# Substitutions in a minibinder against the Peregrin bromodomain

The target is the bromodomain of human Peregrin.

Target sequence: MQLTPFLILLRKTLEQLQEKDTGNIFSEPVPLSEVPDYLDHIKKPMDFFTMKQNLEAYRYLNFDDFEEDFNLIVSNCLKYNAKDTIFYRAAVRLREQGGAVLRQA

Starting binder sequence: SFSGMTEEQLEGAIAALEALLAFVKENFDRDDEVVQATILALKRVIIYLGYALDTKKKERREREEGQ

Computed backbone of the complex, before any changes:
């Protein structure tokens, strides 16, 4: 696949994934000022703003690398947060709705 | 940073901001740039308060488990 149509597909897909995050919970990095132990548990933080930066820096040259970072947004949240939190429930929802977006792409 | 607030203060702040967010969404034009910026700012503060609250709860539960 040529680079330009591929990047257009990734941009569209990223927008569709972000639309599923209606609370904008995953729009920006987890704030380390409010969560000082976060990096003790999470080796590679990920969020939609970082994914956009990676996309525009040509760091996604195949769909698997893009999908891997999306899956990190979900898995990091499920790992760090307790099940009774708004964050954990948002990650479960995003996994379901984002999975559907990725299958259509 | 919201680390100086108690759990009760954080819960109250979240509830108040969620009510304000709902009011803004229901009563203003979402296509207006100022309204869009206001909604995003409210969501961001609510998220930061949510993290601060969960950190406080985790610290409290750890103290209780250490007894």
């Amino acid at each position: 696949m040529q680079l330009t149509p591929f990047l257009i597909l990734l941009r569209k897909t990223l927008e569709q994934l972000q639309e599923k995050d209606t609370g904008n919970i995953f729009s920006e990095p987890v704030p380390l000022s409010e969560v000082p132990d976060y990096l003790d548990h999470i080796k590679k933080p990920m969020d939609f703003f970082t994914m956009k930066q990676n996309l525009e820096a040509y760091r996604y040259l195949n769909f698997d690398d893009f999908e891997e970072d999306f899956n990190l947004i979900v898995s990091n949240c499920l790992k760090y947060n307790a099940k009774d939190t708004i964050f954990y429930r948002a990650a479960v929802r995003l996994r379901e709705q984002g999975g559907a977006v990725l299958r259509q792409a | 940073s919201f680390s100086g607030m108690t759990e009760e203060q954080l819960e109250g702040a979240i509830a108040a901001l969620e009510a304000l967010l709902a009011f803004v969404k229901e009563n203003f034009d979402r296509d207006d740039e100022v309204v869009q910026a206001t909604i995003l700012a409210l969501k961001r503060v609510i998220i930061y308060l949510g993290y601060a609250l969960d950190t406080k709860k985790k610290e409290r539960r750890e103290r209780e488990e250490g007894q």

All structures and outcomes described here come from prediction, and none from measurement.

## Binder position 30 and the helix facing target Pro31 and Ile25

The first mutant, p.Arg30Glu, leaves predicted affinity about where it is in the starting design, which remains the baseline. Position 30 lies in a binder loop, and neither arginine nor glutamate makes a lasting contact with the target there. This probably explains why reversing the charge matters so little.

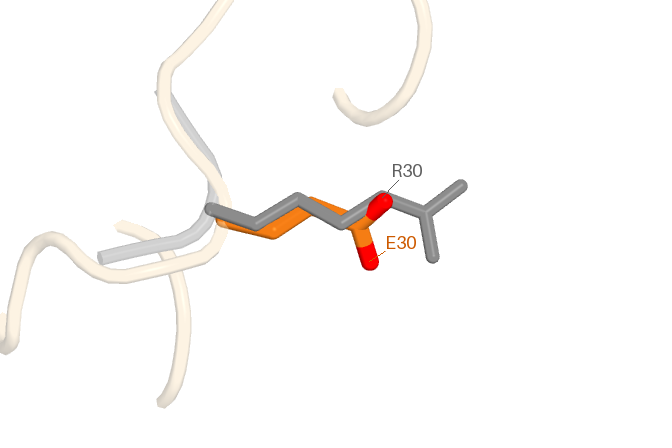
Close-up of p.Arg30Glu, with the old side chain in gray and the new one in orange; target residues, blue in the close-ups, are too distant to be drawn here. Only one of the repeated predictions is pictured each time, with dashes for its possible hydrogen bonds; the text counts only contacts that most of the models share.

The substitution p.Tyr48His is predicted to strengthen binding greatly. From the binder's second helix, tyrosine rests against target Pro31 and Glu34, and histidine keeps both partners, so the contacts alone do not explain the gain. A smaller, polar ring may be better suited to a loop surface that places a proline beside a carboxylate. His48 becomes part of the baseline.

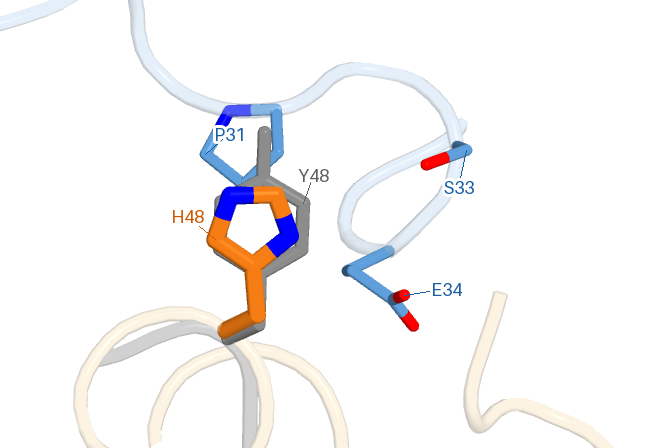
The p.Tyr48His substitution beside target Pro31, Ser33 and Glu34.

With p.Ile47Thr + p.His48Arg + p.Lys58Arg, computed binding goes down sharply. Binder Ile47 sits against target Ile25, whereas threonine only grazes target Gly23, Asn24, Ile25 and Phe87. Arg48 replaces histidine's packing against target Pro31 and Glu34 with a salt bridge to Glu34. Arg58 keeps lysine's salt bridge to target Asp37 and adds a hydrogen bond to target Tyr80.

Elsewhere, binder Leu40 and Lys43 gain contacts around target Gly23 and Asn24, while binder Ser1 loses a hydrogen bond to target Glu34. The added interactions apparently fail to compensate, although this mutant cannot show which substitution is responsible. The baseline is unchanged.

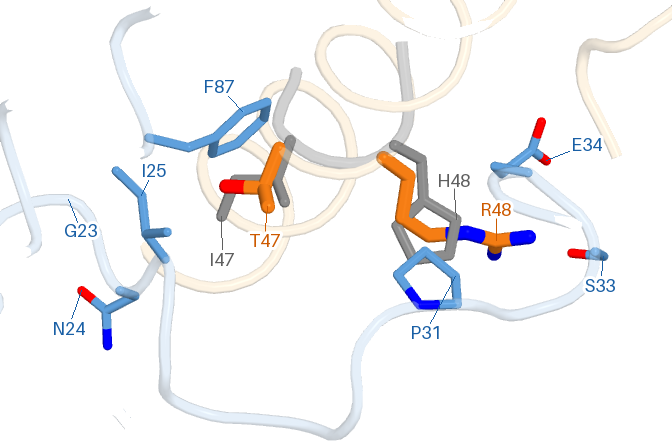
The p.Ile47Thr + p.His48Arg substitutions with target Gly23, Asn24, Ile25, Pro31, Ser33, Glu34 and Phe87.

Predicted affinity falls steeply for p.Ile47Leu, which is not retained. Leucine meets target Ile25 as isoleucine does, but the surrounding contacts shift. Binder His48 no longer lies against target Glu34, and binder Lys43 loses its hydrogen bond to the backbone of target Thr22. The hydrogen bond from binder Ser1 to Glu34 gives way to a backbone-mediated one. Binder Tyr51 gains a hydrogen bond to the Ile25 backbone, and binder Asp54 comes against target Phe87. Since the two side chains are isomers, shape is the likely cause: moving the branch away from the backbone may change how the helix is seated.

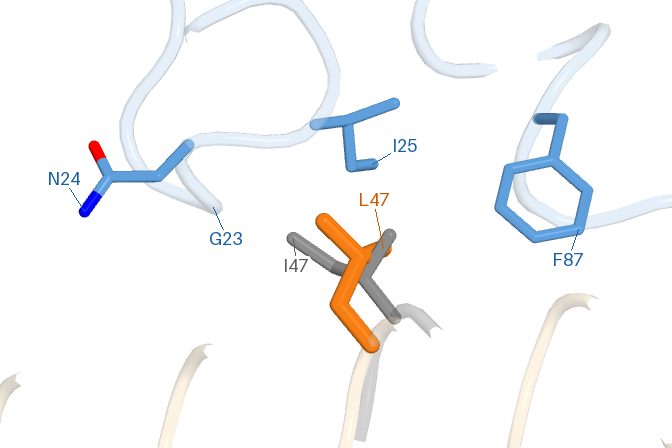
The p.Ile47Leu substitution among target Gly23, Asn24, Ile25 and Phe87.

## The binder's N terminus and helix around target Glu34

By the model, the p.Phe2His mutant is much less likely to bind, and the baseline keeps Phe2. This residue, in the binder's N-terminal loop, leans on target Glu34 and forms a backbone hydrogen bond with it. The prediction with histidine gives no reliable placement, so the new contacts and the cause of the loss are uncertain.

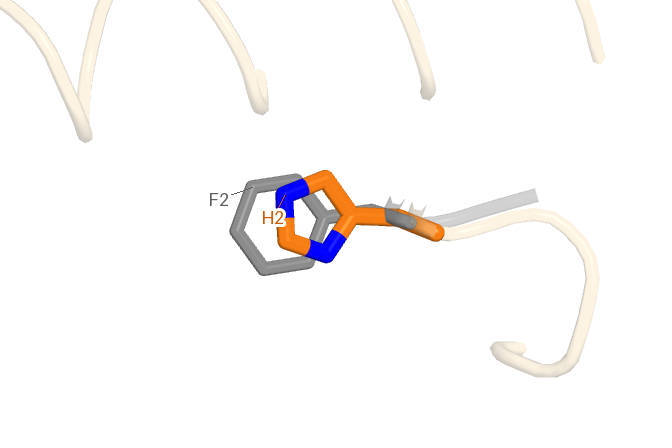
The p.Phe2His substitution, with the old binder laid onto the new pose and no target residue near enough to draw.

The substitution p.His48Phe is predicted to weaken binding severely, so histidine stays. Phenylalanine still covers target Pro31 and Glu34, but Glu34 loses its hydrogen bond from binder Ser1 and its packing with binder Phe2. Together with the tyrosine result, this suggests that an aromatic ring is not sufficient at position 48. The size or polarity of histidine may help the helix and N terminus share Glu34.

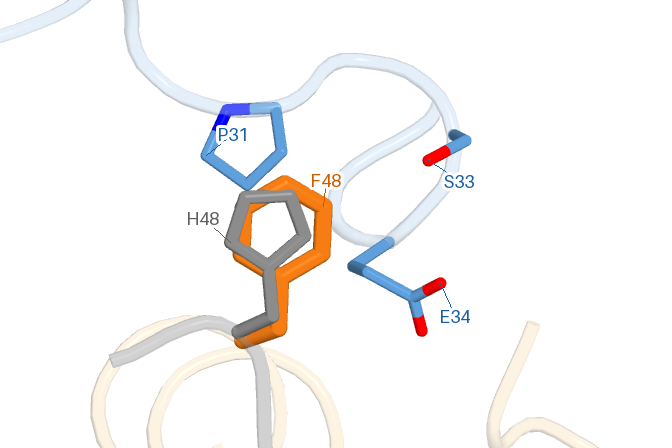
The p.His48Phe substitution next to target Pro31, Ser33 and Glu34.

For p.Val35Thr + p.Ile47Thr + p.Glu59Arg, predicted affinity rises slightly. All three sites are on the second helix, and binder position 35 has no persistent target contact before or after. Thr47 again exchanges packing against target Ile25 for light contact with target Gly23, Asn24, Ile25 and Phe87. Arg59 just reaches target Pro36, where glutamate has no stable partner.

A positive charge may suit this acidic target loop, but the small gain cannot be assigned to any one substitution. Threonine is at least tolerated at position 47 in this combination. All three substitutions enter the baseline.

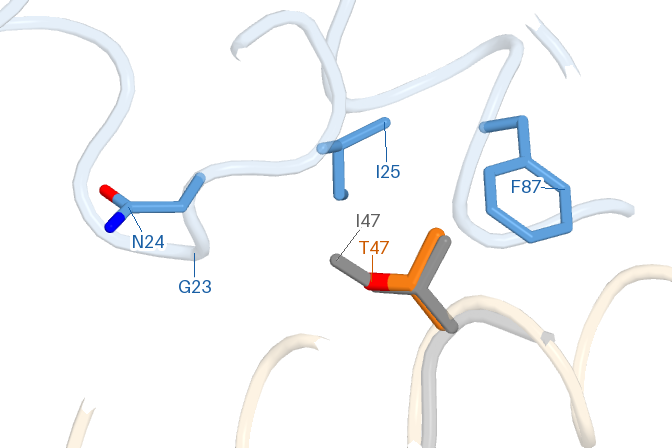
The p.Ile47Thr substitution facing target Gly23, Asn24, Ile25 and Phe87.

Computed binding drops far below the baseline with p.Ser1Gln + p.His48Ile + p.Asp54Arg, and the mutant is set aside. Beforehand, binder Ser1 forms hydrogen bonds with target Glu34 and the backbone of target Ser33. His48 contacts target Pro31 and Glu34, and Asp54 lies against target Thr85 and Phe87. None of the replacements can be positioned with confidence, so their individual effects remain unresolved.

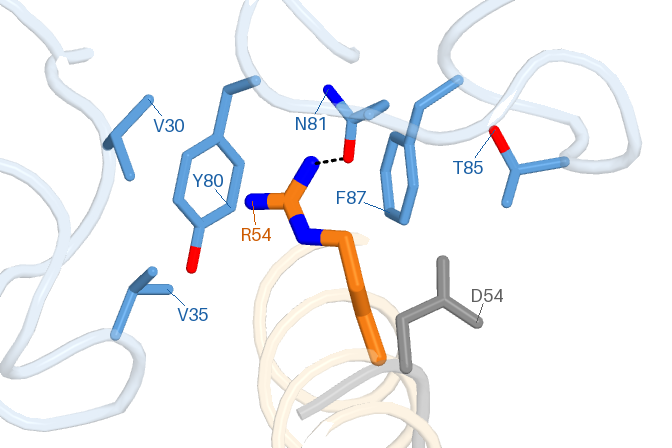
The p.Asp54Arg substitution with target Val30, Val35, Tyr80, Asn81, Thr85 and Phe87.

## The helix between target Phe87 and the acidic loop

The p.Gly50Met mutant shows essentially no change in predicted affinity. Glycine, in the second helix, only brushes target Phe87, while methionine extends onto both Ile86 and Phe87. Binder Lys43 also gains a hydrogen bond to target Asn24. Covering this hydrophobic patch brings no clear benefit here, perhaps because ordering a flexible side chain has a cost. The baseline is left as it is.

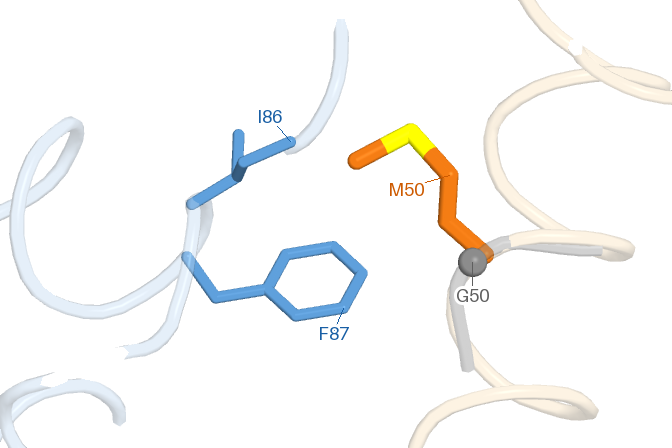
The p.Gly50Met substitution beside target Ile86 and Phe87.

The combination p.Arg44Lys + p.His48Arg + p.Lys58Arg is predicted to weaken binding greatly and is not carried forward. Lys44 preserves the salt bridge to target Glu28 and also lies against that residue. Arg58 again keeps the bridge to target Asp37 and adds a hydrogen bond to target Tyr80, while binder Lys43 gains one to target Asn24.

The losses cluster around target Glu34. Arg48 retains contact only with target Pro31, and binder Ser1 loses its hydrogen bonds to target Ser33 and Glu34. This points toward position 48, although the mutant does not isolate it.

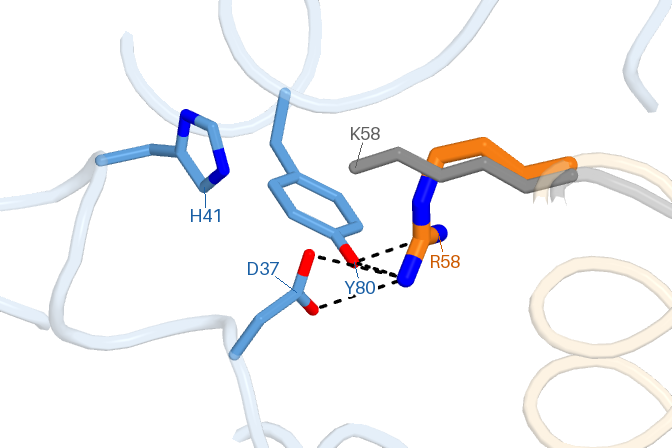
The p.Lys58Arg substitution with target Asp37, His41 and Tyr80.

A binder carrying p.Gln36Lys + p.Thr47Ile + p.His48Leu is far less likely to bind, by the model. Binder position 36 forms no consistent contact with either side chain. Ile47 restores packing against target Ile25, and binder Lys58 gains a hydrogen bond to target His41. Leu48 keeps target Pro31 but loses Glu34, and the hydrogen bonds from binder Ser1 and Phe2 to that target loop disappear. A nonpolar leucine may be a poor neighbor for Glu34, though the other substitutions could contribute. The baseline stands.

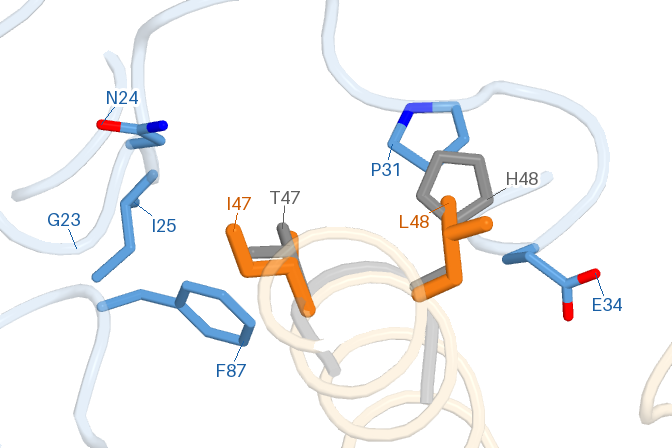
The p.Thr47Ile + p.His48Leu substitutions with target Gly23, Asn24, Ile25, Pro31, Glu34 and Phe87.

When p.His48Arg is made alone, predicted affinity falls, and His48 is retained. Arginine keeps the contact with target Pro31 and trades packing against Glu34 for a salt bridge to it and a hydrogen bond to target Ser33. Binder Leu40 and Lys43 gain contacts with target Asn24, but binder Ser1 loses its hydrogen bond to the Ser33 backbone. A compact fit seems to matter more at this position than a complementary charge.

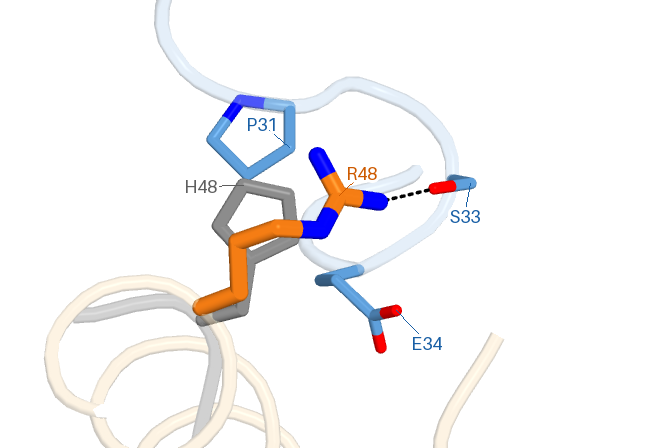
The p.His48Arg substitution near target Pro31, Ser33 and Glu34.

Computed binding goes up with p.Gly50His, which joins the baseline. In place of glycine's marginal contact with target Phe87, histidine settles against Ile86 and Phe87, and binder Thr47 now sits more closely against Phe87. Methionine reaches the same target pair without a gain, so filling the space is unlikely to be the whole explanation. A flat, rigid ring may match this surface better.

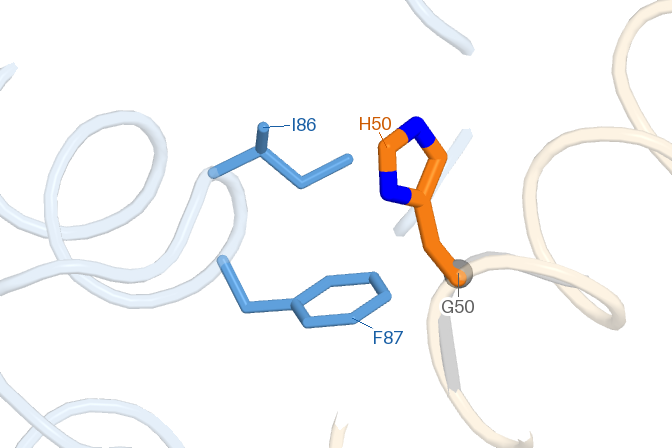
The p.Gly50His substitution alongside target Ile86 and Phe87.

## The N-terminal loop at target Ser33 and Glu34

Predicted affinity holds roughly steady with p.Phe2Asn, and Phe2 stays in the baseline. Asparagine preserves both the backbone hydrogen bond and the packing with target Glu34, and adds another hydrogen bond to it. Binder Ser1 loses its hydrogen bonds to target Ser33 and Glu34 and instead rests against Ser33. Binder Lys43 gains contact with target Gly23, while binder Thr47 loses its packing with target Ile25. These changes may offset one another, and position 2 appears not to require a ring.

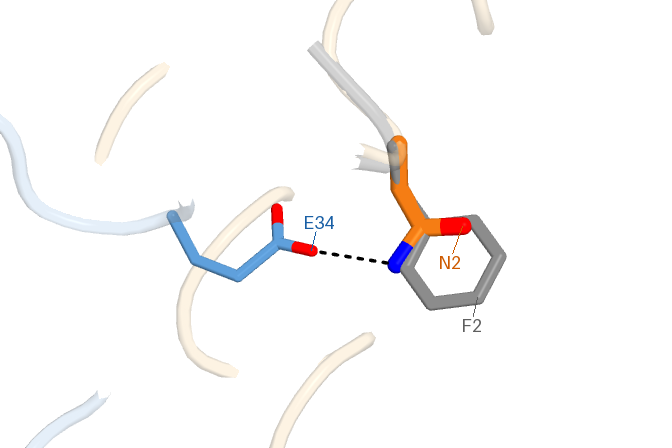
The p.Phe2Asn substitution beside target Glu34.

## The whole interface

The best design carries p.Val35Thr + p.Ile47Thr + p.Tyr48His + p.Gly50His + p.Glu59Arg. It is predicted to bind far more strongly than the starting design, and its interface is modelled with confidence.

Final binder sequence: SFSGMTEEQLEGAIAALEALLAFVKENFDRDDEVTQATILALKRVITHLHYALDTKKKRRREREEGQ

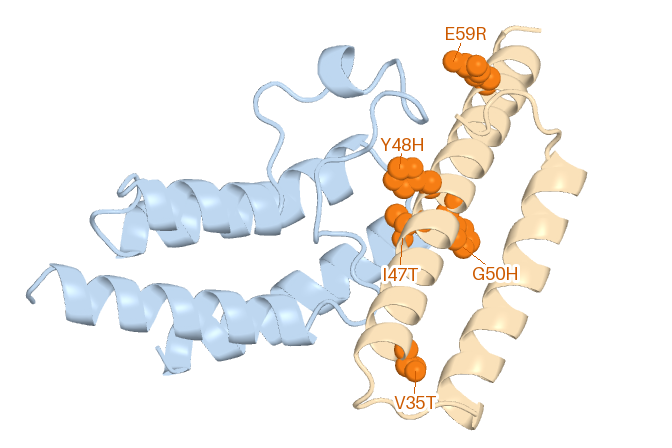
The whole final complex, with the target in pale blue, the binder in pale orange and the side chains that differ from the start as orange spheres.

The predictions favor a binder helix with histidine at position 48, against target Pro31 and Glu34, and at position 50, against target Ile86 and Phe87. Binder position 47 accepts the beta-branched isoleucine or threonine beside target Ile25. At the N terminus, Ser1 with either phenylalanine or asparagine at position 2 maintains contact with target Ser33 and Glu34.

Other contacts are present in the model but are not tested individually. Binder Tyr51 lies among the hydrophobic target residues Val30, Pro31, Val35 and Phe87. Binder Arg44, Lys58 and Arg61 supply positive charges to target Glu28, Asp37 and Asp84, respectively, while binder Lys43 and Thr55 form hydrogen bonds to the target backbone at Thr22 and Glu34.

The predictions disfavor tyrosine, phenylalanine and arginine at binder position 48, leucine at 47 and histidine at 2. Isoleucine and leucine at 48 also fare poorly, although they appear only in combinations. Overall, the model favors close-fitting side chains that preserve the arrangement around target Glu34, and an extra salt bridge or hydrogen bond does not reliably raise predicted affinity.